# Side-chain preferences at a nanobody–glyoxalase interface

The target was a bacterial glyoxalase, or possibly one domain of it, with the sequence: MNSKVRPNLINLINSNTSDIERFQNEVLRPIIKMQNNLLVAFFKNYIKNNKIKFNTLKAEVQENKINTILTKDINFKNILIGSIIGHLEENEIEIYFKYKTEINKRIIQIIKQRLHDNFIIHDEAS

The binder was a 114-residue nanobody, initially: QVQLVETGGGLVQPGGSLRLSCTASGFTVSFNAMTWYRQAPGKQRELVAVISAIEGRTNYTDSVRGRFTISRDNTKNMVYLQMNSLKPEDTAVYYCNVRFEGSWGQGTQVTVSS

Backbone model:
Amino acid sequence: MNSKVRPNLINLINSNTSDIERFQNEVLRPIIKMQNNLLVAFFKNYIKNNKIKFNTLKAEVQENKINTILTKDINFKNILIGSIIGHLEENEIEIYFKYKTEINKRIIQIIKQRLHDNFIIHDEAS
Amino acid sequence: QVQLVETGGGLVQPGGSLRLSCTASGFTVSFNAMTWYRQAPGKQRELVAVISAIEGRTNYTDSVRGRFTISRDNTKNMVYLQMNSLKPEDTAVYYCNVRFEGSWGQGTQVTVSS
């Protein structure tokens, strides 16, 4: 009589990478999607207050502008990160602290893509 | 959760005009880039027009530039496609979509027949 089935060690070996990827897809992406309107509003307010005539720029320049702002303006970047991590549940906070650097990078990359998708219009449809 | 309902299609002669409407629910059109696509029988869906979340920024595929106008009414949470100078090659099912969603509605049929 076989009383037990041994756990799959391959799943355990991949656990850390799978945990961060799972956290991104199950926690970060839903929160960032929920916060879409706020993120768009924060960026609109930022370009207004800094007198950036964003809508007159070519798509490549718009892309570089978003990337530069989210890279170089640490205060603005931290406000955006704060708007996402403020929605974490208690059990999610411990995961965030453990992988803070990598999670913050993923938050910013997802926000960059969302701002690109909402603001940047590419001319060519081939 | 997110629903997009296209209306306003119909049968029209070449040179005619139609205005398509897209009613959005489950999200706010003013904070999202919105698109119109079309799909002719046996062809892939193609982008027709896009409107940015920032004011005054639109673009079009070359075959409709100058004839079609995308717009939105934030008060009604709606997106429009004004189609002028219609040609038989504009015959297709037209879909609106939000840039972050892959779900498609039923679309609205536009038929331009000579």
């Amino acid at each position: 009589m076989n009383s037990k089935v041994r756990p799959n060690l391959i799943n355990l070996i991949n656990s850390n990478t799978s945990d961060i990827e799972r956290f991104q897809n199950e926690v970060l992406r839903p929160i960032i999607k929920m916060q879409n309107n706020l993120l768009v509003a924060f960026f609109k307010n930022y370009i207004k207050n800094n007198k950036i005539k964003f809508n007159t720029l070519k798509a490549e320049v718009q892309e570089n502008k978003i990337n530069t702002i989210l890279t170089k303006d640490i205060n603005f970047k931290n406000i955006l990160i704060g708007s996402i991590i403020g929605h974490l549940e208690e059990n999610e906070i411990e995961i965030y602290f453990k992988y803070k650097t990598e999670i913050n990078k993923r938050i910013i990359q997802i926000i960059k893509q969302r701002l690109h998708d909402n603001f940047i219009i590419h001319d060519e449809a081939s | 959760q997110v629903q997009l309902v296209e209306t306003g299609g119909g049968l029209v002669q070449p040179g005619g005009s139609l205005r398509l409407s897209c009613t959005a629910s489950g999200f706010t059109v003013s904070f999202n880039a919105m698109t119109w696509y079309r799909q002719a029988p046996g062809k892939q869906r193609e982008l027709v027009a896009v409107i940015s979340a920032i004011e005054g920024r639109t673009n079009y595929t070359d075959s409709v530039r100058g004839r079609f106008t995308i717009s939105r009414d934030n008060t009604k949470n709606m997106v429009y496609l004004q189609m002028n100078s219609l040609k038989p090659e504009d015959t297709a099912v037209y879909y609106c979509n939000v840039r972050f969603e892959g779900s498609w509605g039923q679309g609205t049929q536009v038929t331009v027949s000579s």

The site comprised helical target residues between K33 and N55 and between R114 and F119, together with the loop beginning at I120. Numbering is sequential along each chain and follows no antibody scheme. All structures and binding effects described here were computed rather than measured. Each mutant was made from the best design so far, termed the template.

## CDR3 and the neighbouring loops

The first replacement, F100→T, removed a CDR3 ring that lay against target R114 and D117. Benchmarked against the template, the mutant ranked higher for predicted binding and was carried forward. Threonine only grazed target R114, D117 and N118, suggesting that this polar patch accommodated a small polar group better than a phenyl ring.

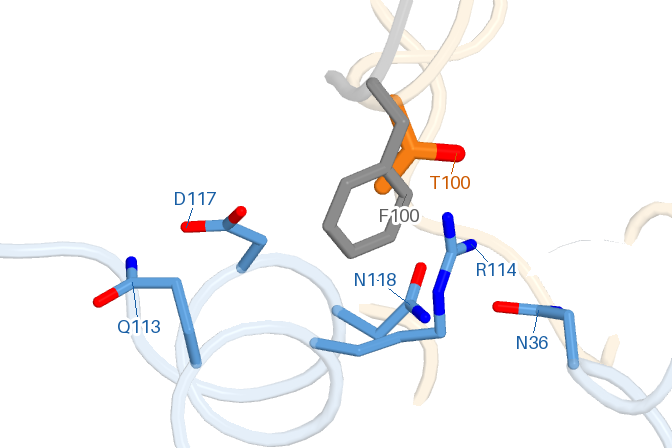
F100→T beside target R114, D117 and N118, with the old side chain gray, the new one orange and target residues blue. Throughout, dashed lines are the polar contacts of just the one model drawn; the discussion ignores those that don't recur across predictions.

R99→W replaced an arginine that hydrogen-bonded to the target backbone at D117 and I120. When it was introduced, predicted binding was greatly weakened, and R99 was retained. No reliable pose emerged; plausibly, the rigid indole could not reproduce arginine's reach and hydrogen bonds.

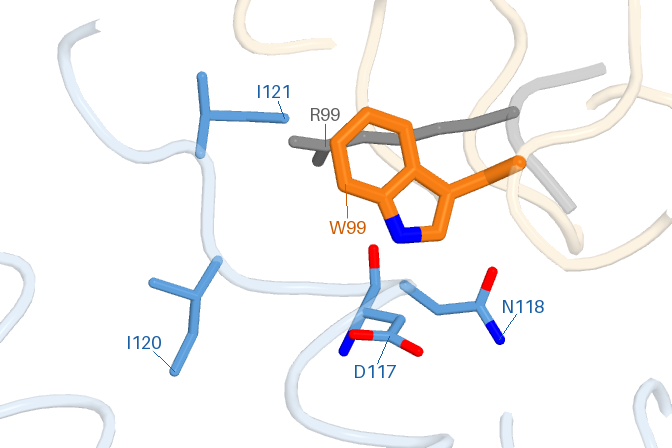
R99→W near target D117 and I120.

A33→H was paired with I54→F. Binder A33 touched target N118 and bonded to it through its own backbone, while binder I54 contacted target F54, N55 and F119. With both replacements, modelled affinity fell sharply. The mutant could not be placed with confidence, and either ring might have crowded the interface.

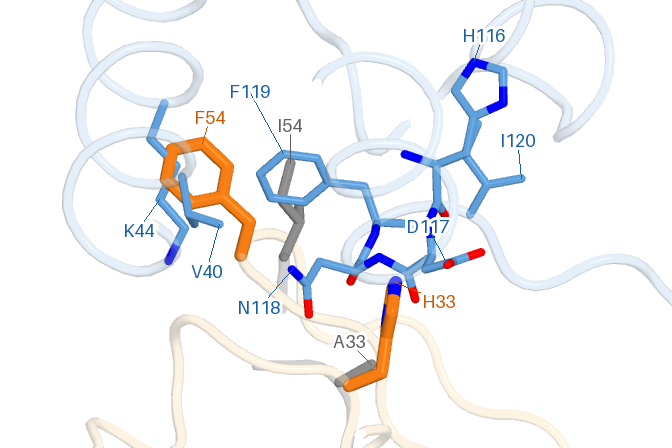
A33→H and I54→F, laid onto the template's pose, near target K44, N118 and F119.

## CDR1 and the facing helix

F31→N altered a residue whose ring rested on target N37, V40 and A41 and whose backbone bonded to target N36. Calculations indicated that it was neutral toward complex formation, so F31 stayed. Asparagine lost target A41 but hydrogen-bonded to target K44, perhaps an even exchange.

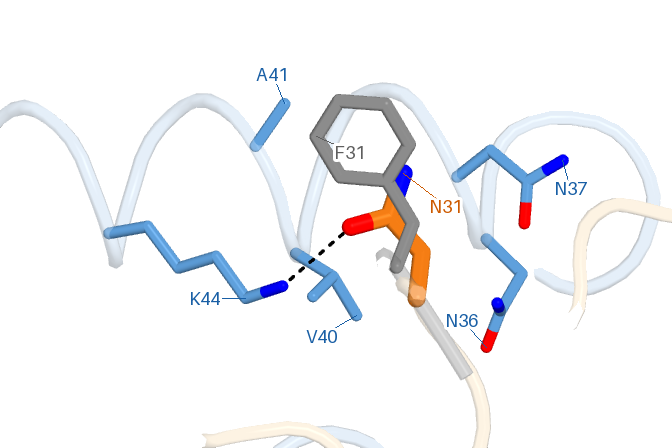
F31→N beside target N37, V40, A41 and K44.

N32→Y replaced a hydrogen-bond partner of target N36. This mutant was a stronger predicted binder and became the template, now carrying Y32 and T100. Tyrosine lay against target N36, and binder R99 gained contact with target D117. The broader packing probably outweighed a hydrogen bond for which water could compete.

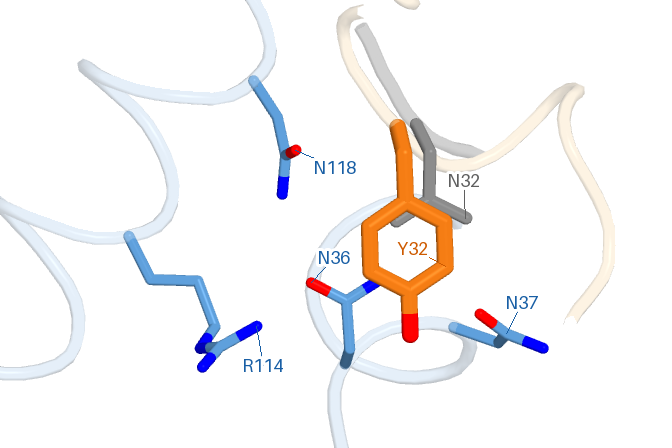
N32→Y beside target N36, N37 and R114.

## CDR2 and the target loop

A33→S and N59→E changed the alanine on target N118 and an asparagine touching target I121 and D123. Against the template, the pair ranked lower for computed binding and was dropped. Serine preserved alanine's contacts, but glutamate lost target D123, and binder R99 lost its bond to target D117. Repulsion between glutamate and target D123 was plausible, although neither replacement was tested alone.

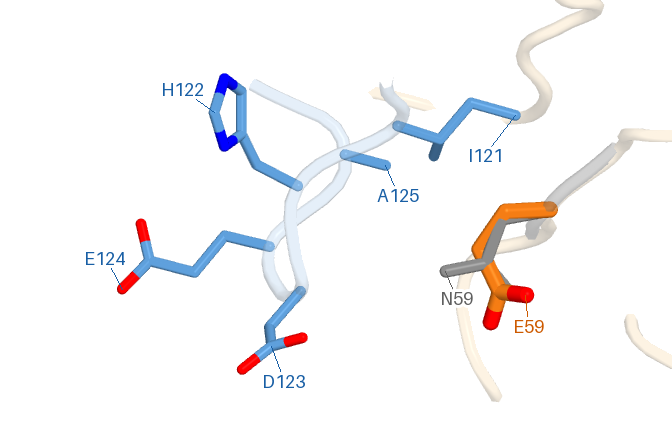
N59→E near target I121, D123 and E124.

I54→V shortened a side chain lying on target N55 and F119, while N59→L removed the amide beside target I121 and D123. When both were introduced, predicted binding was weakened. Those contacts persisted and valine also reached target F54, so the contacts did not explain the loss.

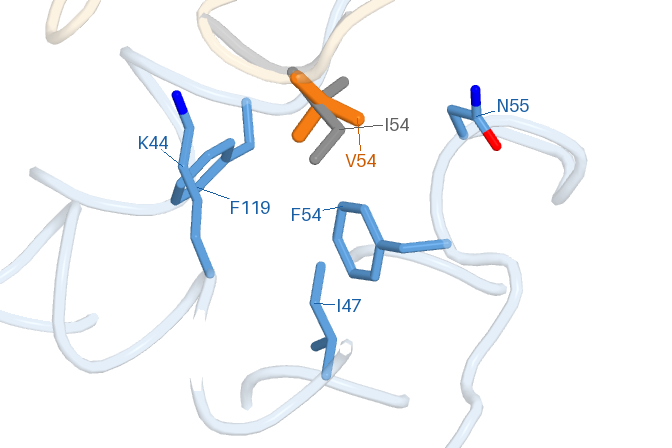
I54→V among target F54, N55 and F119.

N59→Y placed a ring at the same position beside target I121 and D123. Modelled affinity was preserved, and the template stood. Tyrosine kept both contacts, suggesting room for bulk. Binder R99 lost its bond and packing with target D117, apparently at no net cost.

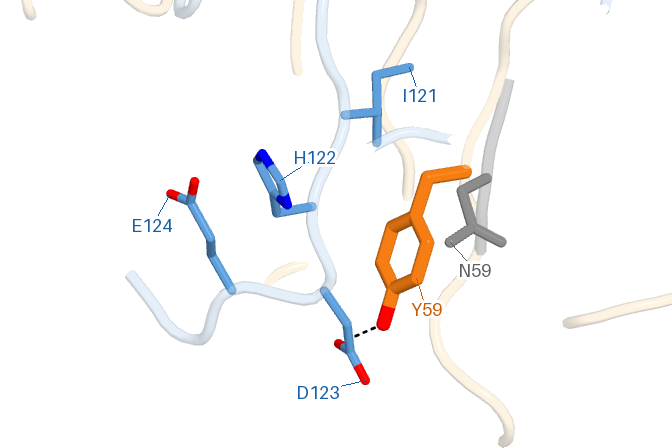
N59→Y beside target I121, H122 and D123.

V50→I enlarged another residue resting on target I121. The calculations showed no effect on complex formation, and valine was kept. Isoleucine met the same partner, so its extra carbon presumably buried little more surface.

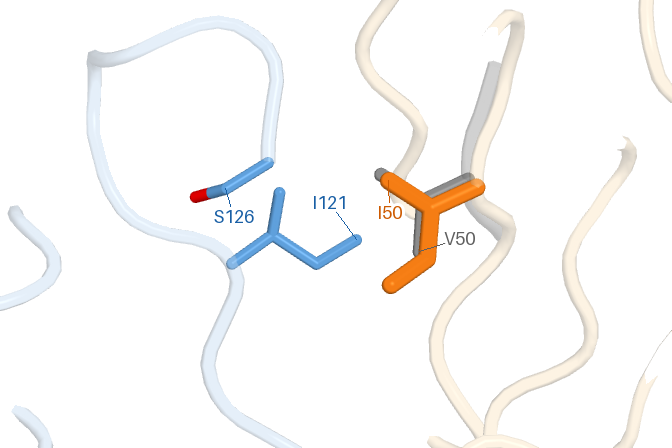
V50→I near target I121 and S126.

## CDR1 and CDR2 around target N118

F31→Y and Y32→R changed adjacent rings, the first on target N37 and V40, the second on target N36. The mutant was a weaker predicted binder and was set aside. Y31 added contact with target A41, while R32 bonded to target N37 but approached the positively charged target R114. Binder A33 lost its bond to target N118, and binder R99 its packing on target D117. Charge repulsion may have contributed, though the two effects were not separated.

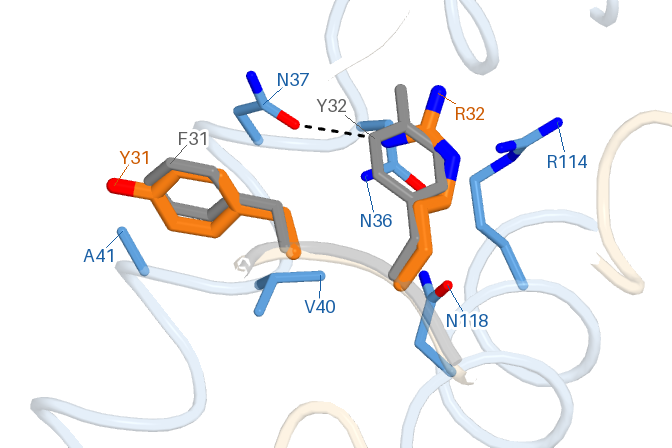
F31→Y and Y32→R near target N36, N37, V40 and R114.

A53→S added a hydroxyl to an alanine that nestled against target N118 and F119, its backbone bonded to target K44 and N118. Compared with the template, the mutant ranked lower for predicted binding. Serine kept these contacts and added a bond to target K44, which perhaps failed to repay the cost of fitting a hydroxyl into a tight space.

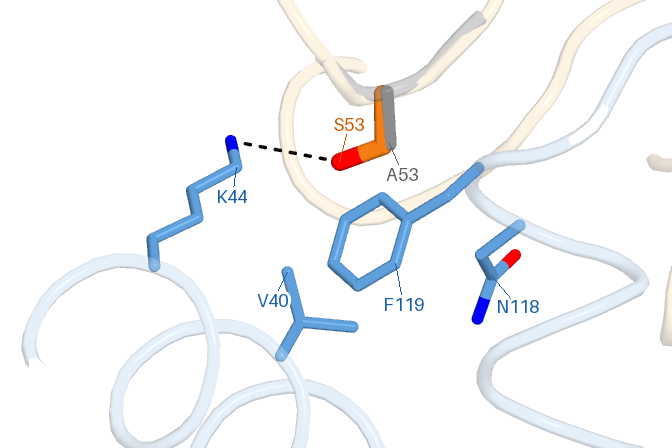
A53→S among target K44, N118 and F119.

I54→L reshaped the side chain on target N55 and F119. Its introduction left computed binding essentially unchanged, and isoleucine remained. Leucine additionally reached target I47 and F54, a gain possibly offset by the loss of binder S52's bond to target F119.

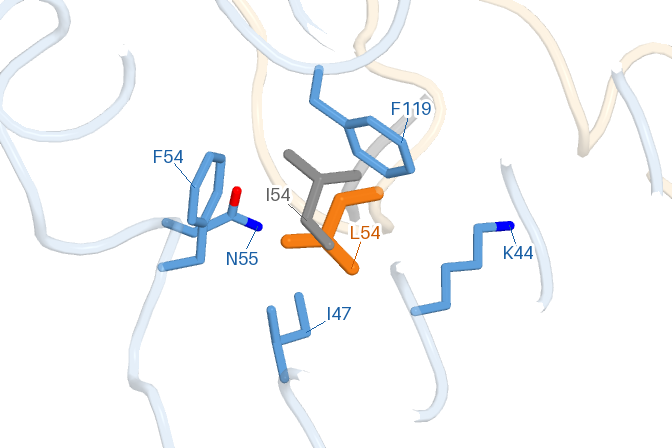
I54→L among target I47, F54, N55 and F119.

A53→Q lengthened the small side chain facing target N118 and F119. Here, expected affinity dropped steeply. Glutamine added contacts with target V40 and K44, but binder S52 lost both bonds to the target backbone and binder E55 lost its bond to target N55. The added bulk probably displaced the surrounding loop.

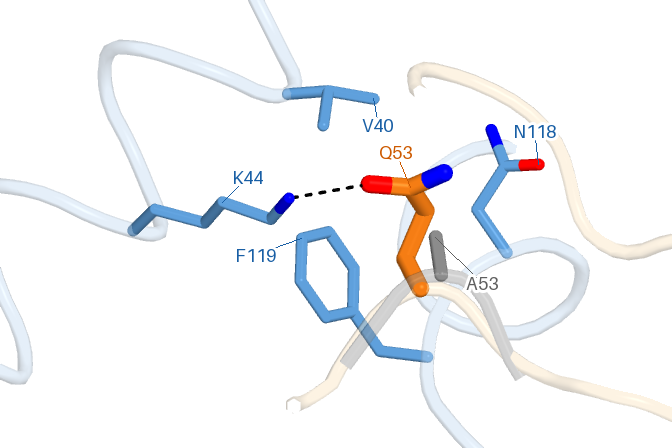
A53→Q among target V40, K44, N118 and F119.

S30→R was combined with S52→L. Binder S30 scarcely reached target K44, whereas S52 bonded to the target backbone at N118 and F119 and touched target F119 and I121. Calculations indicated that the pair was neutral, and it was not adopted. Arginine found no stable partner. Leucine lay along target F119, I120 and I121, binder I54 moved onto target V40 and K44, and binder E55 formed a salt bridge with that lysine. These gains seemingly balanced the hydrogen bonds lost at binder positions 52, 53 and 55.

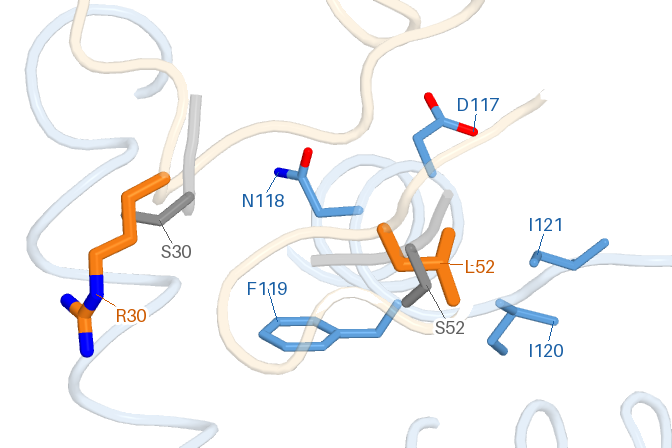
S30→R and S52→L, shown with target N118, F119, I120 and I121.

Y32→F and A33→I altered the residues on target N36 and N118, respectively. This mutant was a weaker binder in the model. Phenylalanine kept its contact; isoleucine touched target D117 and N118 but lost the backbone bond, and binder S52 and R99 each lost a bond too. Crowding at position 33 was a likely, though unisolated, cause.

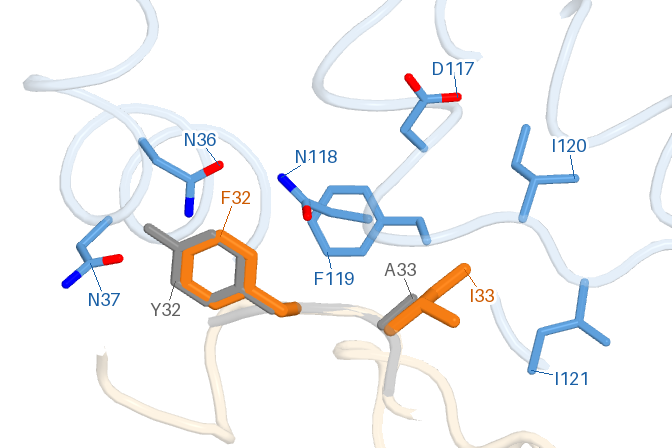
Y32→F and A33→I near target N36, D117 and N118.

Y32→N removed the ring on target N36, while A53→L enlarged the residue against target N118 and F119. Benchmarked against the template, the mutant ranked far lower for predicted binding. Asparagine regained its original bond and leucine reached target V40, but binder S52 and E55 lost the same bonds as with A53→Q. Crowding probably compounded the reversal of an earlier gain.

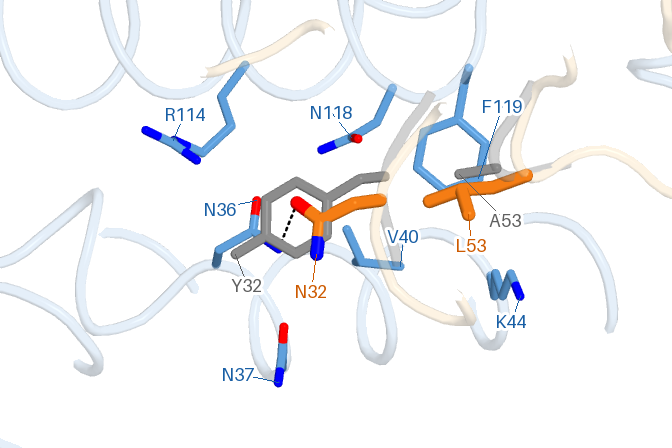
Y32→N and A53→L near target N36, V40, N118 and F119.

S52→L was then made alone, removing the hydroxyl bonded to target N118 and F119. Predicted binding was left essentially unchanged, and the template was retained. Leucine again covered target F119 to I121, and binder I54 shifted from target N55 to V40 and K44. New packing apparently compensated for lost hydrogen bonds, without help from S30→R.

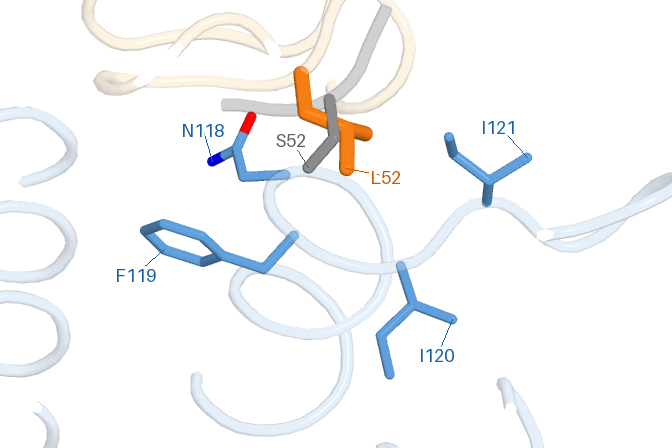
S52→L beside target F119, I120 and I121.

S52→G removed the same hydroxyl, and the accompanying R57→P removed an arginine bonded to the target backbone at N55 and L57. With both made, modelled affinity climbed, and the mutant became the template. Glycine made little contact, while proline rested on target N55 and I121. Binder I54 and E55 settled against target K44, and binder A53 lost its contacts with target K44 and F119. A similar shift had been neutral with S52→L, so proline's packing and rigidity or glycine's backbone freedom may have supplied the gain; neither was tested alone.

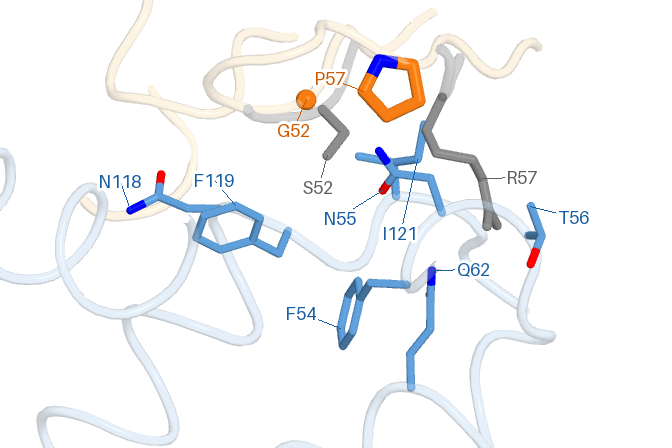
S52→G and R57→P near target N55, N118 and I121.

## The interface as a whole

The best design combined N32→Y, S52→G, R57→P and F100→T and ranked far above the starting nanobody for predicted binding, with a confidently modelled interface. Its sequence was: QVQLVETGGGLVQPGGSLRLSCTASGFTVSFYAMTWYRQAPGKQRELVAVIGAIEGPTNYTDSVRGRFTISRDNTKNMVYLQMNSLKPEDTAVYYCNVRTEGSWGQGTQVTVSS

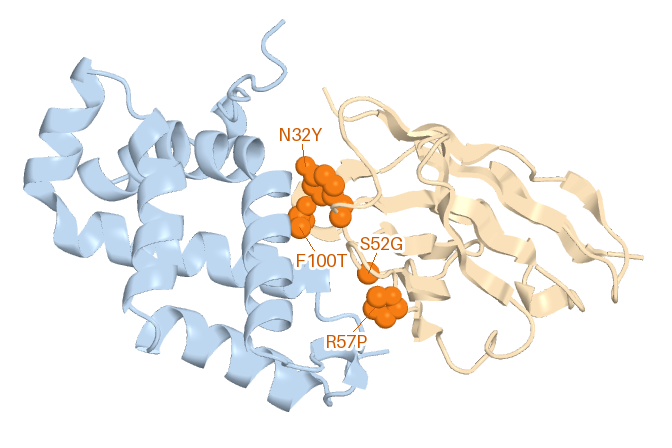
The final complex, with the target pale blue, the binder pale orange and side chains differing from the start as orange spheres.

In this model, binder F31 and Y32 covered target N36, N37 and V40, while binder A33 and A53 held target N118 through backbone hydrogen bonds. Binder V50, P57 and N59 gathered around target I121, and binder R99 bonded to the backbone of target I120. Salt bridges joined binder E55 to target K44, and binder E101 to target K33 and R114.

On the binder, the predictions favored tyrosine at 32, arginine at 99, a small polar threonine at 100, and glycine at 52 together with proline at 57. They tolerated asparagine at 31, isoleucine at 50, leucine at 52 or 54, and tyrosine at 59. They disfavored tryptophan at 99 and every tested enlargement of A53, even those that added contacts. Less certainly, because the evidence came from paired replacements, they argued for keeping alanine at 33 and against placing positive charge near target R114 or negative charge near target D123.